How does a small protein grip a surface that mixes exposed strands, greasy side chains and scattered charges? This site on a DNA repair exonuclease poses that problem to a nanobody, which must satisfy backbone hydrogen bonds and fit nonpolar groups without stranding polar ones. Every effect on binding described here, like every structure, comes from computation and not from experiment.

Target: MEVATYEYKKDFIDIIPVGDLHIGSENSDIHDVIKALEKEEGKIIFLGDLIDNAIVNSLGDVYSQKDNPQGTLKQISSLFDKFKDRILGVVGGNHERRTWRKVGVDPIALLCQEKNIPYTDDLMVIDINLKNGKKLVGQKNRINYKIACHHGSSGGRFPERSMRQHRYFFDVISGVDIYLTGHTHIPEMHKFSIFEYDSKNKKIRKKDIVGITVPSWTDEKYAVQKLLAPTARGMFKIRLFANKTQKIEVLAR

Starting binder: QVKLQESGGGLVQPGGSLRLSCASSVPLDSLKSIGWYRQAPGKQRELVAGIISETVFMYADSVKGRFTISRDDAKNTVFLQMNSLTTEDTAVYYCNAYTRIGSRTKDYWGQGTQVTVSS

The predicted pose of the binder on its target:
């Protein structure tokens, strides 16, 4: 489990969570990924499954041009170089994590370490502090947002599975504002309400936490190939405002 | 049971404005989310805007900057302010709420209100 802490002096910051790129698959061209990310301003969080599973499984065999692990890792390295200043963190996928543990090396972790990009194969908390850059006089508050990021499990196509994944976060980590996961075909957002005893004020407080499941990068192509119903496609953009109180807007693209 | 009642639809010229209302039979805080979908003829129902919590809002890219979702907790009512309307906004607008029943989620839908943008 890792924590990445950031501070910005802006009225808001945009976050682009990216799920399930599967670089090296027929359905994911790295040039399309780069083009899409260049069109958007904002910070980036990668939510695992950066490399196609077939390439992960064949890491000892680099003979095939379609199964070229070295070429795929060079593409990931170039992607990270291009967006280095925008990447807040990288979270590893479940299949990737199991494979890397079996072979004793995690090439995504090594790339992130070399490039000074926060990485975990499990859970990451991204801790963001915002200060309003335009209202210095009369404004003394800064606002904080805490995002717990995890790849997710193979929850499938039902909202209850996404909610079950977010409920797991509640058992593992508290004190965050957003549970953020990928690895699903259905984007979902749900409120979770918990009650906390505030012993300082001798009262019970209700705290809302929002679970967000982002669509896979390849969901439209995957949905067509698997005969799935169409869902919202493309990237979510999460806007965090530097207001006196928290305000979050999610743009579904 | 959650009952949702939409109002405020109608005919408007391009560039005009409308305000939709959705009255809920239950407090808004008891819902997992509440918001607006729309369906144009021959198209799938699509998200327009939603309120997930007091601090988290959601918008479709096609309506960002033109539409604003808001709520009045005392009246258990959600509003959709629609500005700068175009013919592409012509659809039946549905209020939708999510809630949890046991281990499952359940959607509740209003009857819909027609919005027609035409010169």

Numbering runs sequentially along each chain, not by an antibody scheme, and every residue named here above 119 belongs to the target. At the start, the binder's CDR2 pairs with the target strand running from Ile248 to Ala252, CDR1 meets Lys191, and CDR3 reaches a helix at Glu160 and Met163. Each design is made from, and compared with, the best so far, called the working design.

Q: Is T55Q/M58Q predicted to weaken the interaction between binder and target?

A: Yes, it weakens the modelled interaction. In CDR2, Gln55 keeps threonine's contacts with Gln246 and Ile248. Met58 lies against the target's Met189, Phe236 and Val250, whereas Gln58 reaches only Met189, and Thr105 loses its hydrogen bonds to Glu160. A polar amide may suit this greasy patch poorly, though either edit could be responsible.

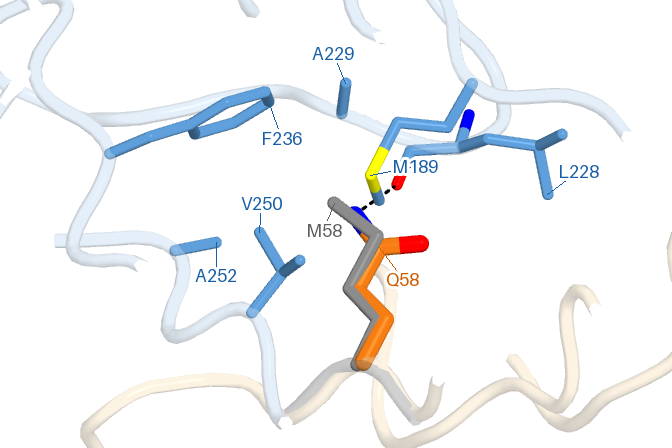
M58Q beside the target's Met189, Phe236 and Val250, with the old side chain gray, the new one orange and target residues blue. The close-ups each come from a single predicted structure, whose polar contacts are dashed; a bond that most other predictions lack is treated as absent in the text.

Q: What is the predicted binding consequence of F57Q/S103G?

A: Decline. Gln57 preserves the backbone hydrogen bonds from Phe57 to Ile248 and Val250. In CDR3, Gly103 gives up serine's faint touch on Glu160, and Thr105 stops bonding to that glutamate. The ring may support CDR2, or glycine may loosen CDR3.

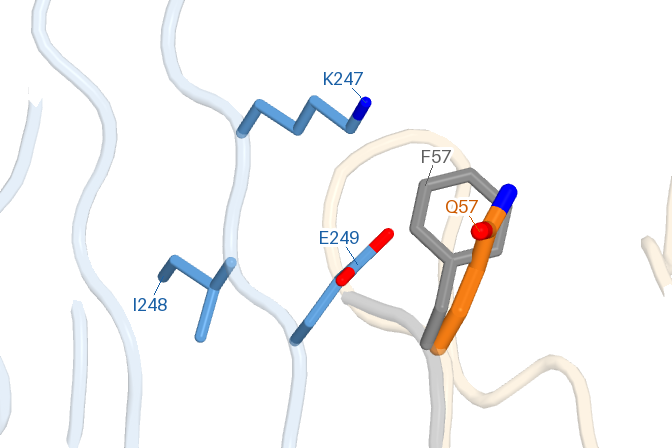
F57Q near the target's Lys247, Ile248 and Glu249.

Q: Should K32N/T105S be expected to bind worse than the working design?

A: No, about the same. In CDR1, Asn32 trades lysine's contact with Met163 for His190 and keeps one of its hydrogen bonds to the Lys191 backbone. Ser105 lets go of Glu160 and Met163. The binder shifts, and new contacts, including a salt bridge from Arg100 to Glu188, may offset the losses. Neither edit is carried forward.

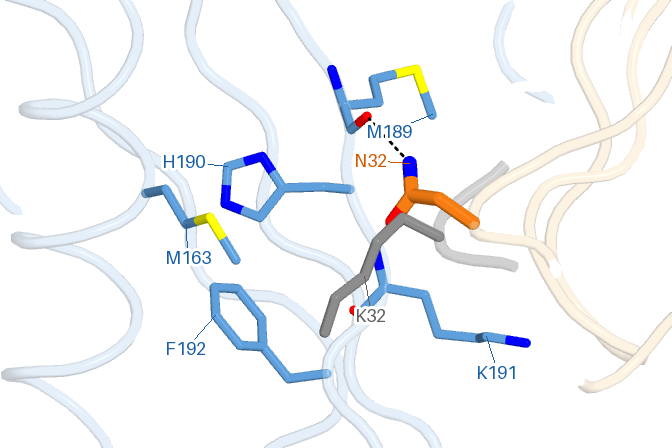
K32N among the target's Met163, His190 and Lys191.

Q: Is the target predicted to be bound less tightly after S53I/Y59M?

A: Yes, far less tightly. Beforehand, CDR2's Ser53 rests against Lys191, while Tyr59 lies on Glu249 and pairs its backbone with Val250 and Ala252. Afterward, the binder cannot be placed reliably, so there are no new contacts to explain the drop.

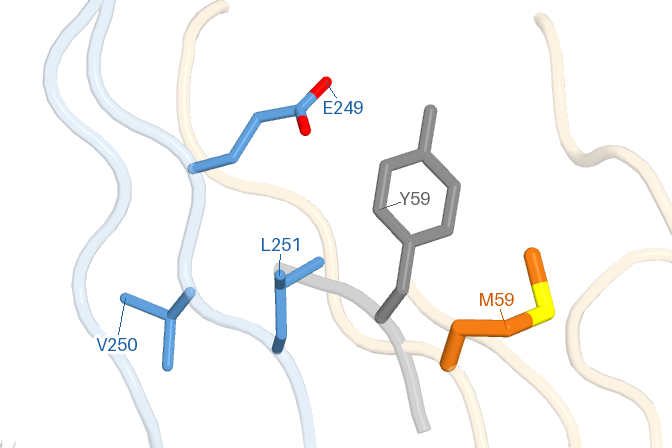
Y59M beside the target's Glu249, Val250 and Leu251.

Q: Where does the prediction put D29A/Y59N: stronger binder, weaker binder or no change?

A: Much weaker binder. Ala29 in CDR1 retains aspartate's backbone hydrogen bond to Lys191. Asn59 keeps the strand pairing and replaces the ring's packing on Glu249 with a hydrogen bond. With so much preserved, the loss may reflect removal of the aromatic ring, or of a negative charge near the target's lysine.

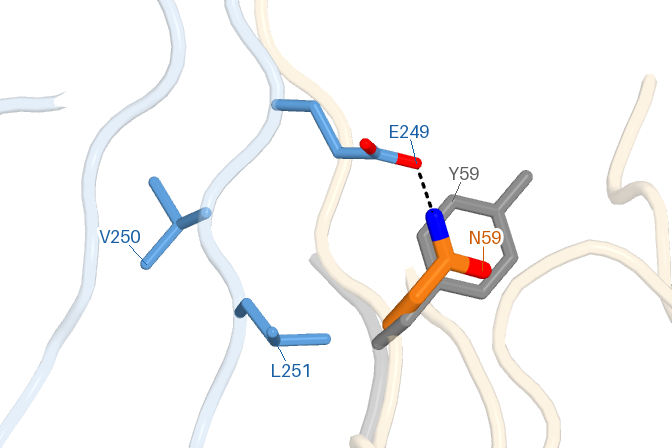
Y59N near the target's Glu249, Val250 and Leu251.

Q: Does V56M/R100Y weaken the modelled interaction?

A: Yes, it does. Met56 in CDR2 adds Met189 and Ile212 to valine's partners, Val210 and Ile248. Tyr100 in CDR3 settles on Met163, which arginine only brushes. However, Ile52 loses Val210, and Lys32 loses its backbone pairing with Lys191. The added packing may come at the neighbors' expense.

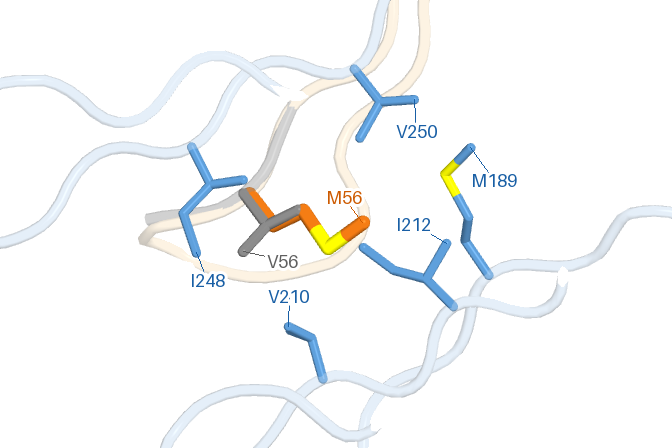
V56M among the target's Met189, Val210, Ile212 and Ile248.

Q: What verdict describes the expected effect of T55Q/M58Y on binding?

A: Decline. Gln55 again preserves threonine's contacts. Tyr58 keeps Met189 and Val250 but exchanges Phe236 for Ala252, and Thr105 loses a hydrogen bond to Glu160. A rigid ring may fit awkwardly here, but T55Q is common to both designs that alter Met58 so far and could explain both results.

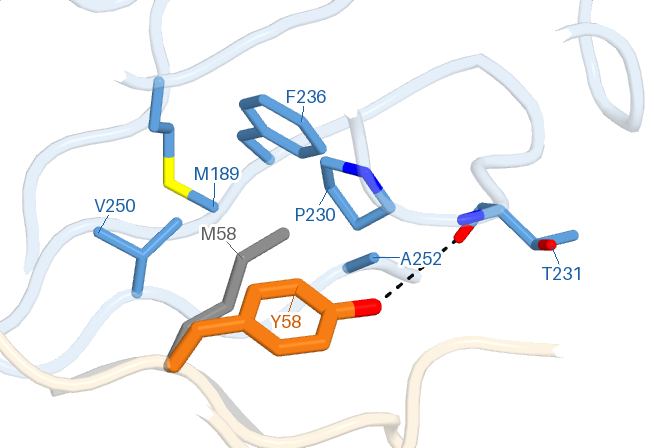
M58Y near the target's Met189, Phe236, Val250 and Ala252.

Q: Compared with the working design, is I52F/T55M expected to bind worse?

A: Yes, far worse. Ile52 in CDR2 nestles among Met189, His190, Lys191 and Val210, whereas Phe52 touches only Met189. Met55 keeps threonine's contacts. Backbone bonds from Asp29 and Lys32 to Lys191 vanish, as does one from Thr105 to Glu160, suggesting that the bulky ring pushes nearby loops away.

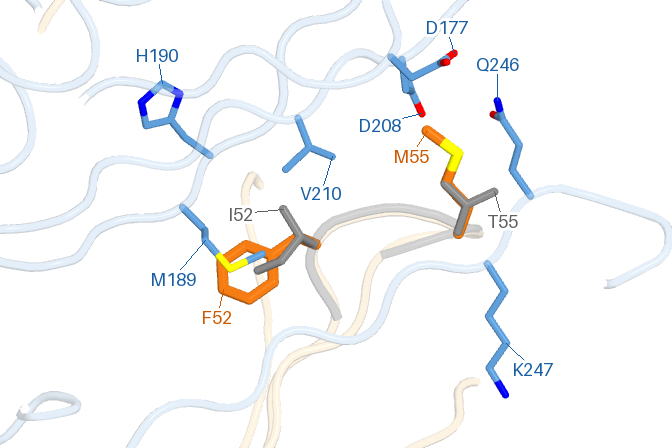
I52F/T55M with the target's Met189, His190, Val210 and Gln246.

Q: Will the modelled grip on the target loosen after F57L/T105Y?

A: Yes, it loosens. Leu57 maintains the strand pairing, but nearby Tyr59 slips off Glu249. Tyr105 retains Met163 while forfeiting threonine's hydrogen bonds to Glu160. Serine also forfeits them in a design that holds level, so losing Phe57 or adding bulk at 105 seems a likelier cause.

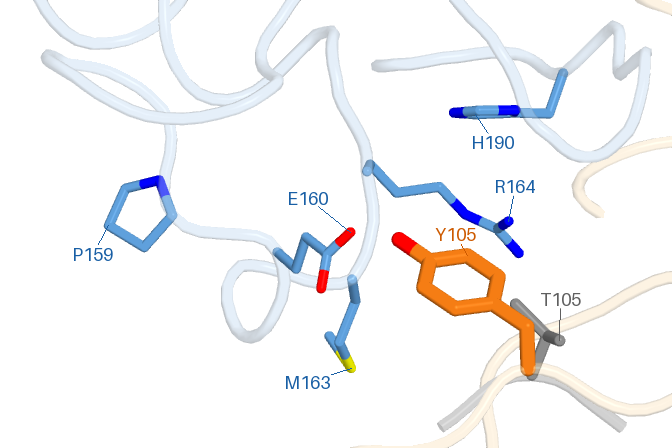
T105Y beside the target's Glu160, Met163 and Arg164.

Q: Sort R104K/T105S by its prediction: stronger binder, weaker binder or no change?

A: No change. Arg104 touches Glu160, and Thr105 touches both Glu160 and Met163, but neither replacement holds a steady contact. Tyr98, also in CDR3, gains His190. These contacts at the loop's tip appear dispensable or readily offset. The working design stays as it is.

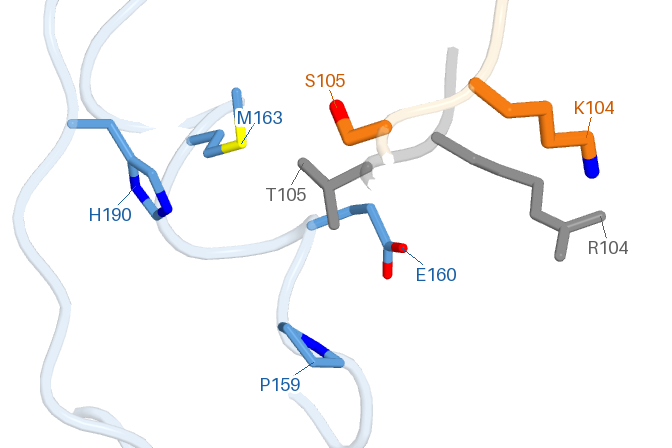
R104K/T105S near the target's Glu160 and Met163.

Q: Is M58A/D107H predicted to weaken the interaction?

A: No, the modelled interaction tightens, and this becomes the working design. Ala58 keeps only Met189, while position 107 in CDR3 has no steady target contact before or after. Lys32 gains His190, and Tyr98 gains Met163 and His190, although Thr105 loses its bonds to Glu160.

Gln58 sheds the same contacts as alanine, so filling that patch seems unnecessary. A small nonpolar side chain may let the binder settle better, or removing Asp107's charge may help. The pair shares the credit.

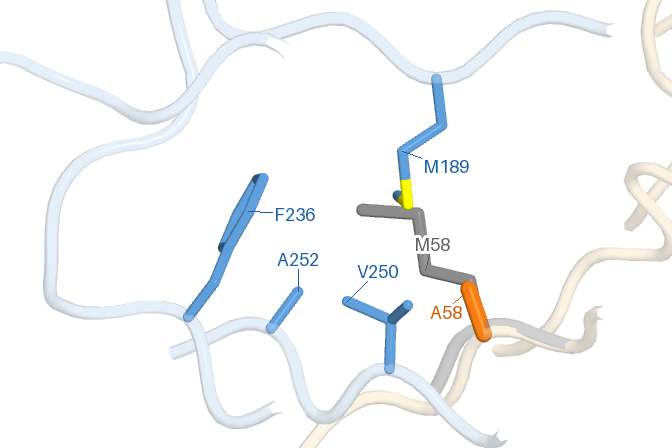
M58A facing the target's Met189, Phe236, Val250 and Ala252.

Q: What does the prediction show for binding with V56M/F57V?

A: Decline, and a large one. Met56 touches the same residues as valine, and Val57 keeps the strand pairing while adding Glu249. Lys64 gains a salt bridge to Glu249, but Lys32, Ser53 and Thr55 lose packing on His190, Lys191 and Gln246, respectively. CDR2 may sit less well despite its intact backbone bonds.

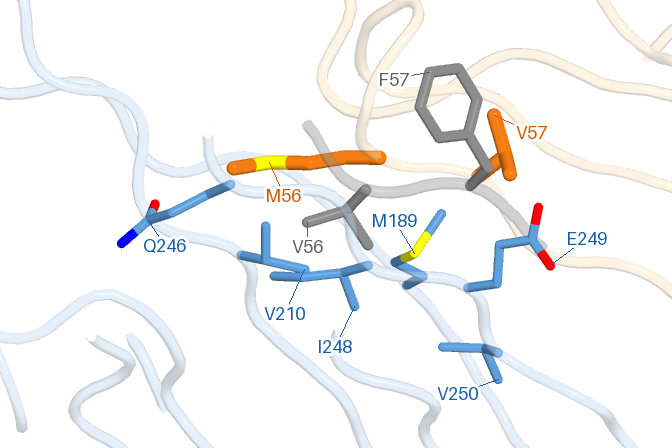
V56M/F57V with the target's Val210, Ile248, Glu249 and Val250.

Q: Would I52L/T55L be expected to bind worse than the working design?

A: Yes, much worse. Leu52 keeps Met189, His190 and Val210 but loses Lys191, while Leu55 preserves threonine's contacts. Ser53 swaps Lys191 for Asp208, and Asp61 leaves Leu251. These modest changes do not fully explain the drop. Isoleucine and threonine both branch next to the backbone, which favors strand geometry, and leucine lacks that feature.

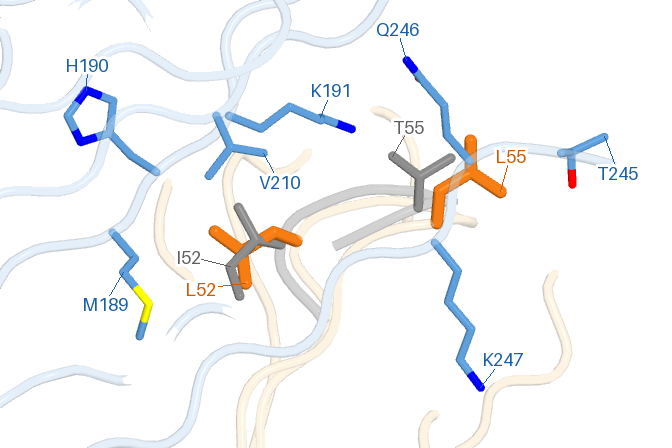
I52L/T55L near the target's Met189, His190, Lys191, Val210 and Gln246.

Q: Is the target expected to be held less tightly after L31I/S53A?

A: Yes, far less tightly. Position 31 in CDR1 only grazes Lys191 before and after, and Ala53 keeps Lys191 while adding Asp208. Yet the binder shifts: Asp29 loses its hydrogen bond and salt bridge to Lys191, and Lys32 leaves Met163. Leucine's shape or serine's hydroxyl may help position these loops.

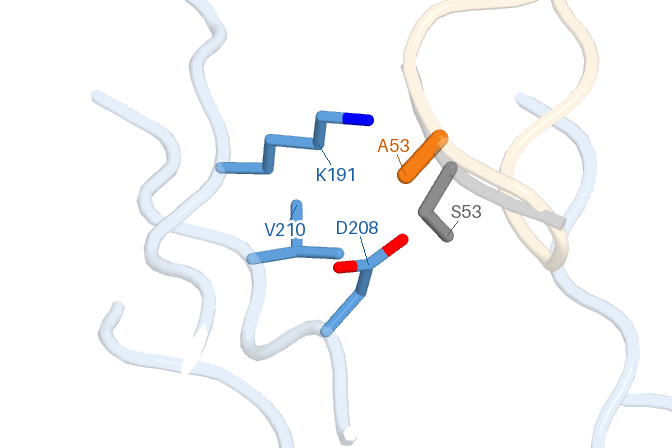
S53A beside the target's Lys191, Asp208 and Val210.

Q: Which predicted bin fits D29F/Y98V: stronger binder, weaker binder or no change?

A: Weaker binder. Phe29 keeps the backbone bond to Lys191 and escapes aspartate's likely repulsion from Asp208, but gives up salt bridges with Lys191 and Lys206. Val98 keeps His190 and loses Met163. The missing charge pairs are a plausible cost, though valine may contribute.

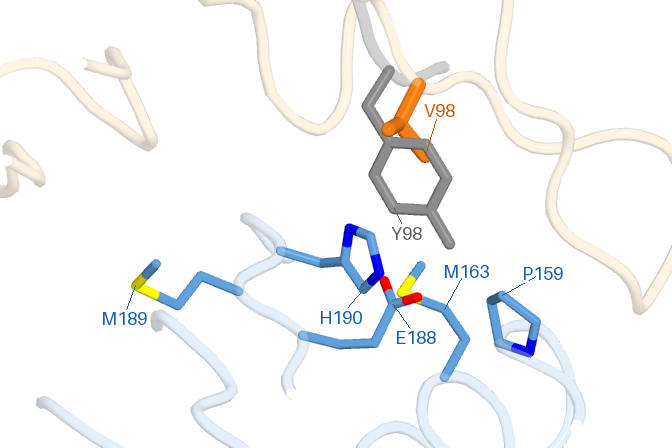
Y98V near the target's Met163, Glu188 and His190.

Q: Does K32N/Y98L weaken the predicted interaction?

A: No, it tightens in the model, and both edits join the working design. Asn32 loses His190 but keeps Met163 and the hydrogen bonds to Lys191, without lysine's positive charge near Arg167. Leu98 keeps His190 and trades Met163 for Glu188. Arg100 now lies against Met163 and Arg104 against Glu160, while Ile52 leaves Lys191. Less repulsion and a better CDR3 fit may both help, but K32N earlier belongs to a neutral pair and neither edit is isolated.

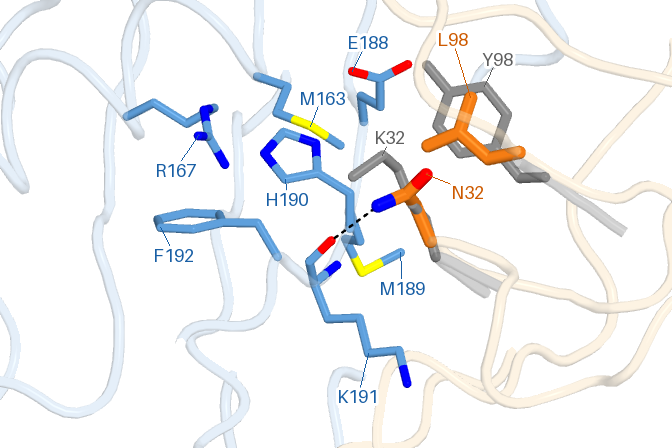
K32N/Y98L among the target's Met163, Arg167, Glu188, His190 and Lys191.

The best design overall carries K32N/M58A/Y98L/D107H. It is predicted to bind far better than the starting binder, with a confidently modelled interface.

Final binder: QVKLQESGGGLVQPGGSLRLSCASSVPLDSLNSIGWYRQAPGKQRELVAGIISETVFAYADSVKGRFTISRDDAKNTVFLQMNSLTTEDTAVYYCNALTRIGSRTKHYWGQGTQVTVSS

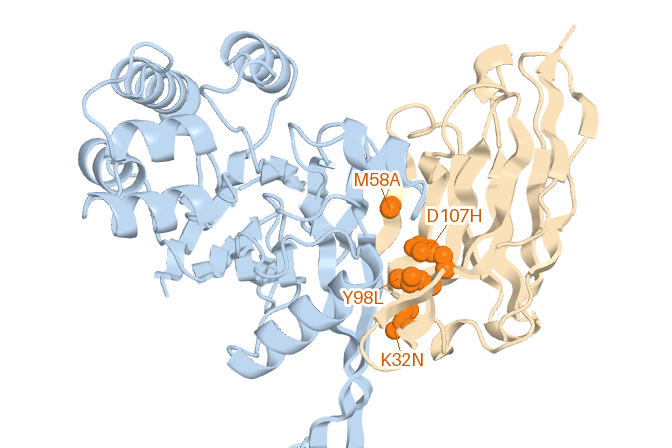
The whole final complex, with the target pale blue, the binder pale orange and side chains that differ from the start as orange spheres.

What does this target want from a binder? Because the edits come in pairs, preferences at single positions remain inferences. The predictions favor an intact strand pairing, with binder residues 55, 57, 59 and 61 bonding to the backbone of Ile248, Val250 and Ala252. They favor branched, nonpolar Ile52 and Val56 against Val210 and its neighbors, small polar Ser53 and Thr55, and aromatic Phe57 and Tyr59. Every design altering one of these six fares worse, often with its strand bonds intact.

Around that core, the predictions favor small Ala58 beside Met189, acidic Asp29 near Lys191 and Lys206, uncharged Asn32 near Arg167, and nonpolar Leu98 against Glu188 and His190. His107 accompanies a gain without a steady target contact. In the framework, Asp61 and Lys64 form salt bridges with Arg253 and Glu249, while Tyr37, Arg45 and Trp109 meet Pro230, although no edit tests these positions.

Conservative changes at 104 and 105 appear tolerated. The predictions argue against enlarging the CDR2 side chains, removing their rings, stripping the charge from position 29, or assuming that an extra contact makes a better design.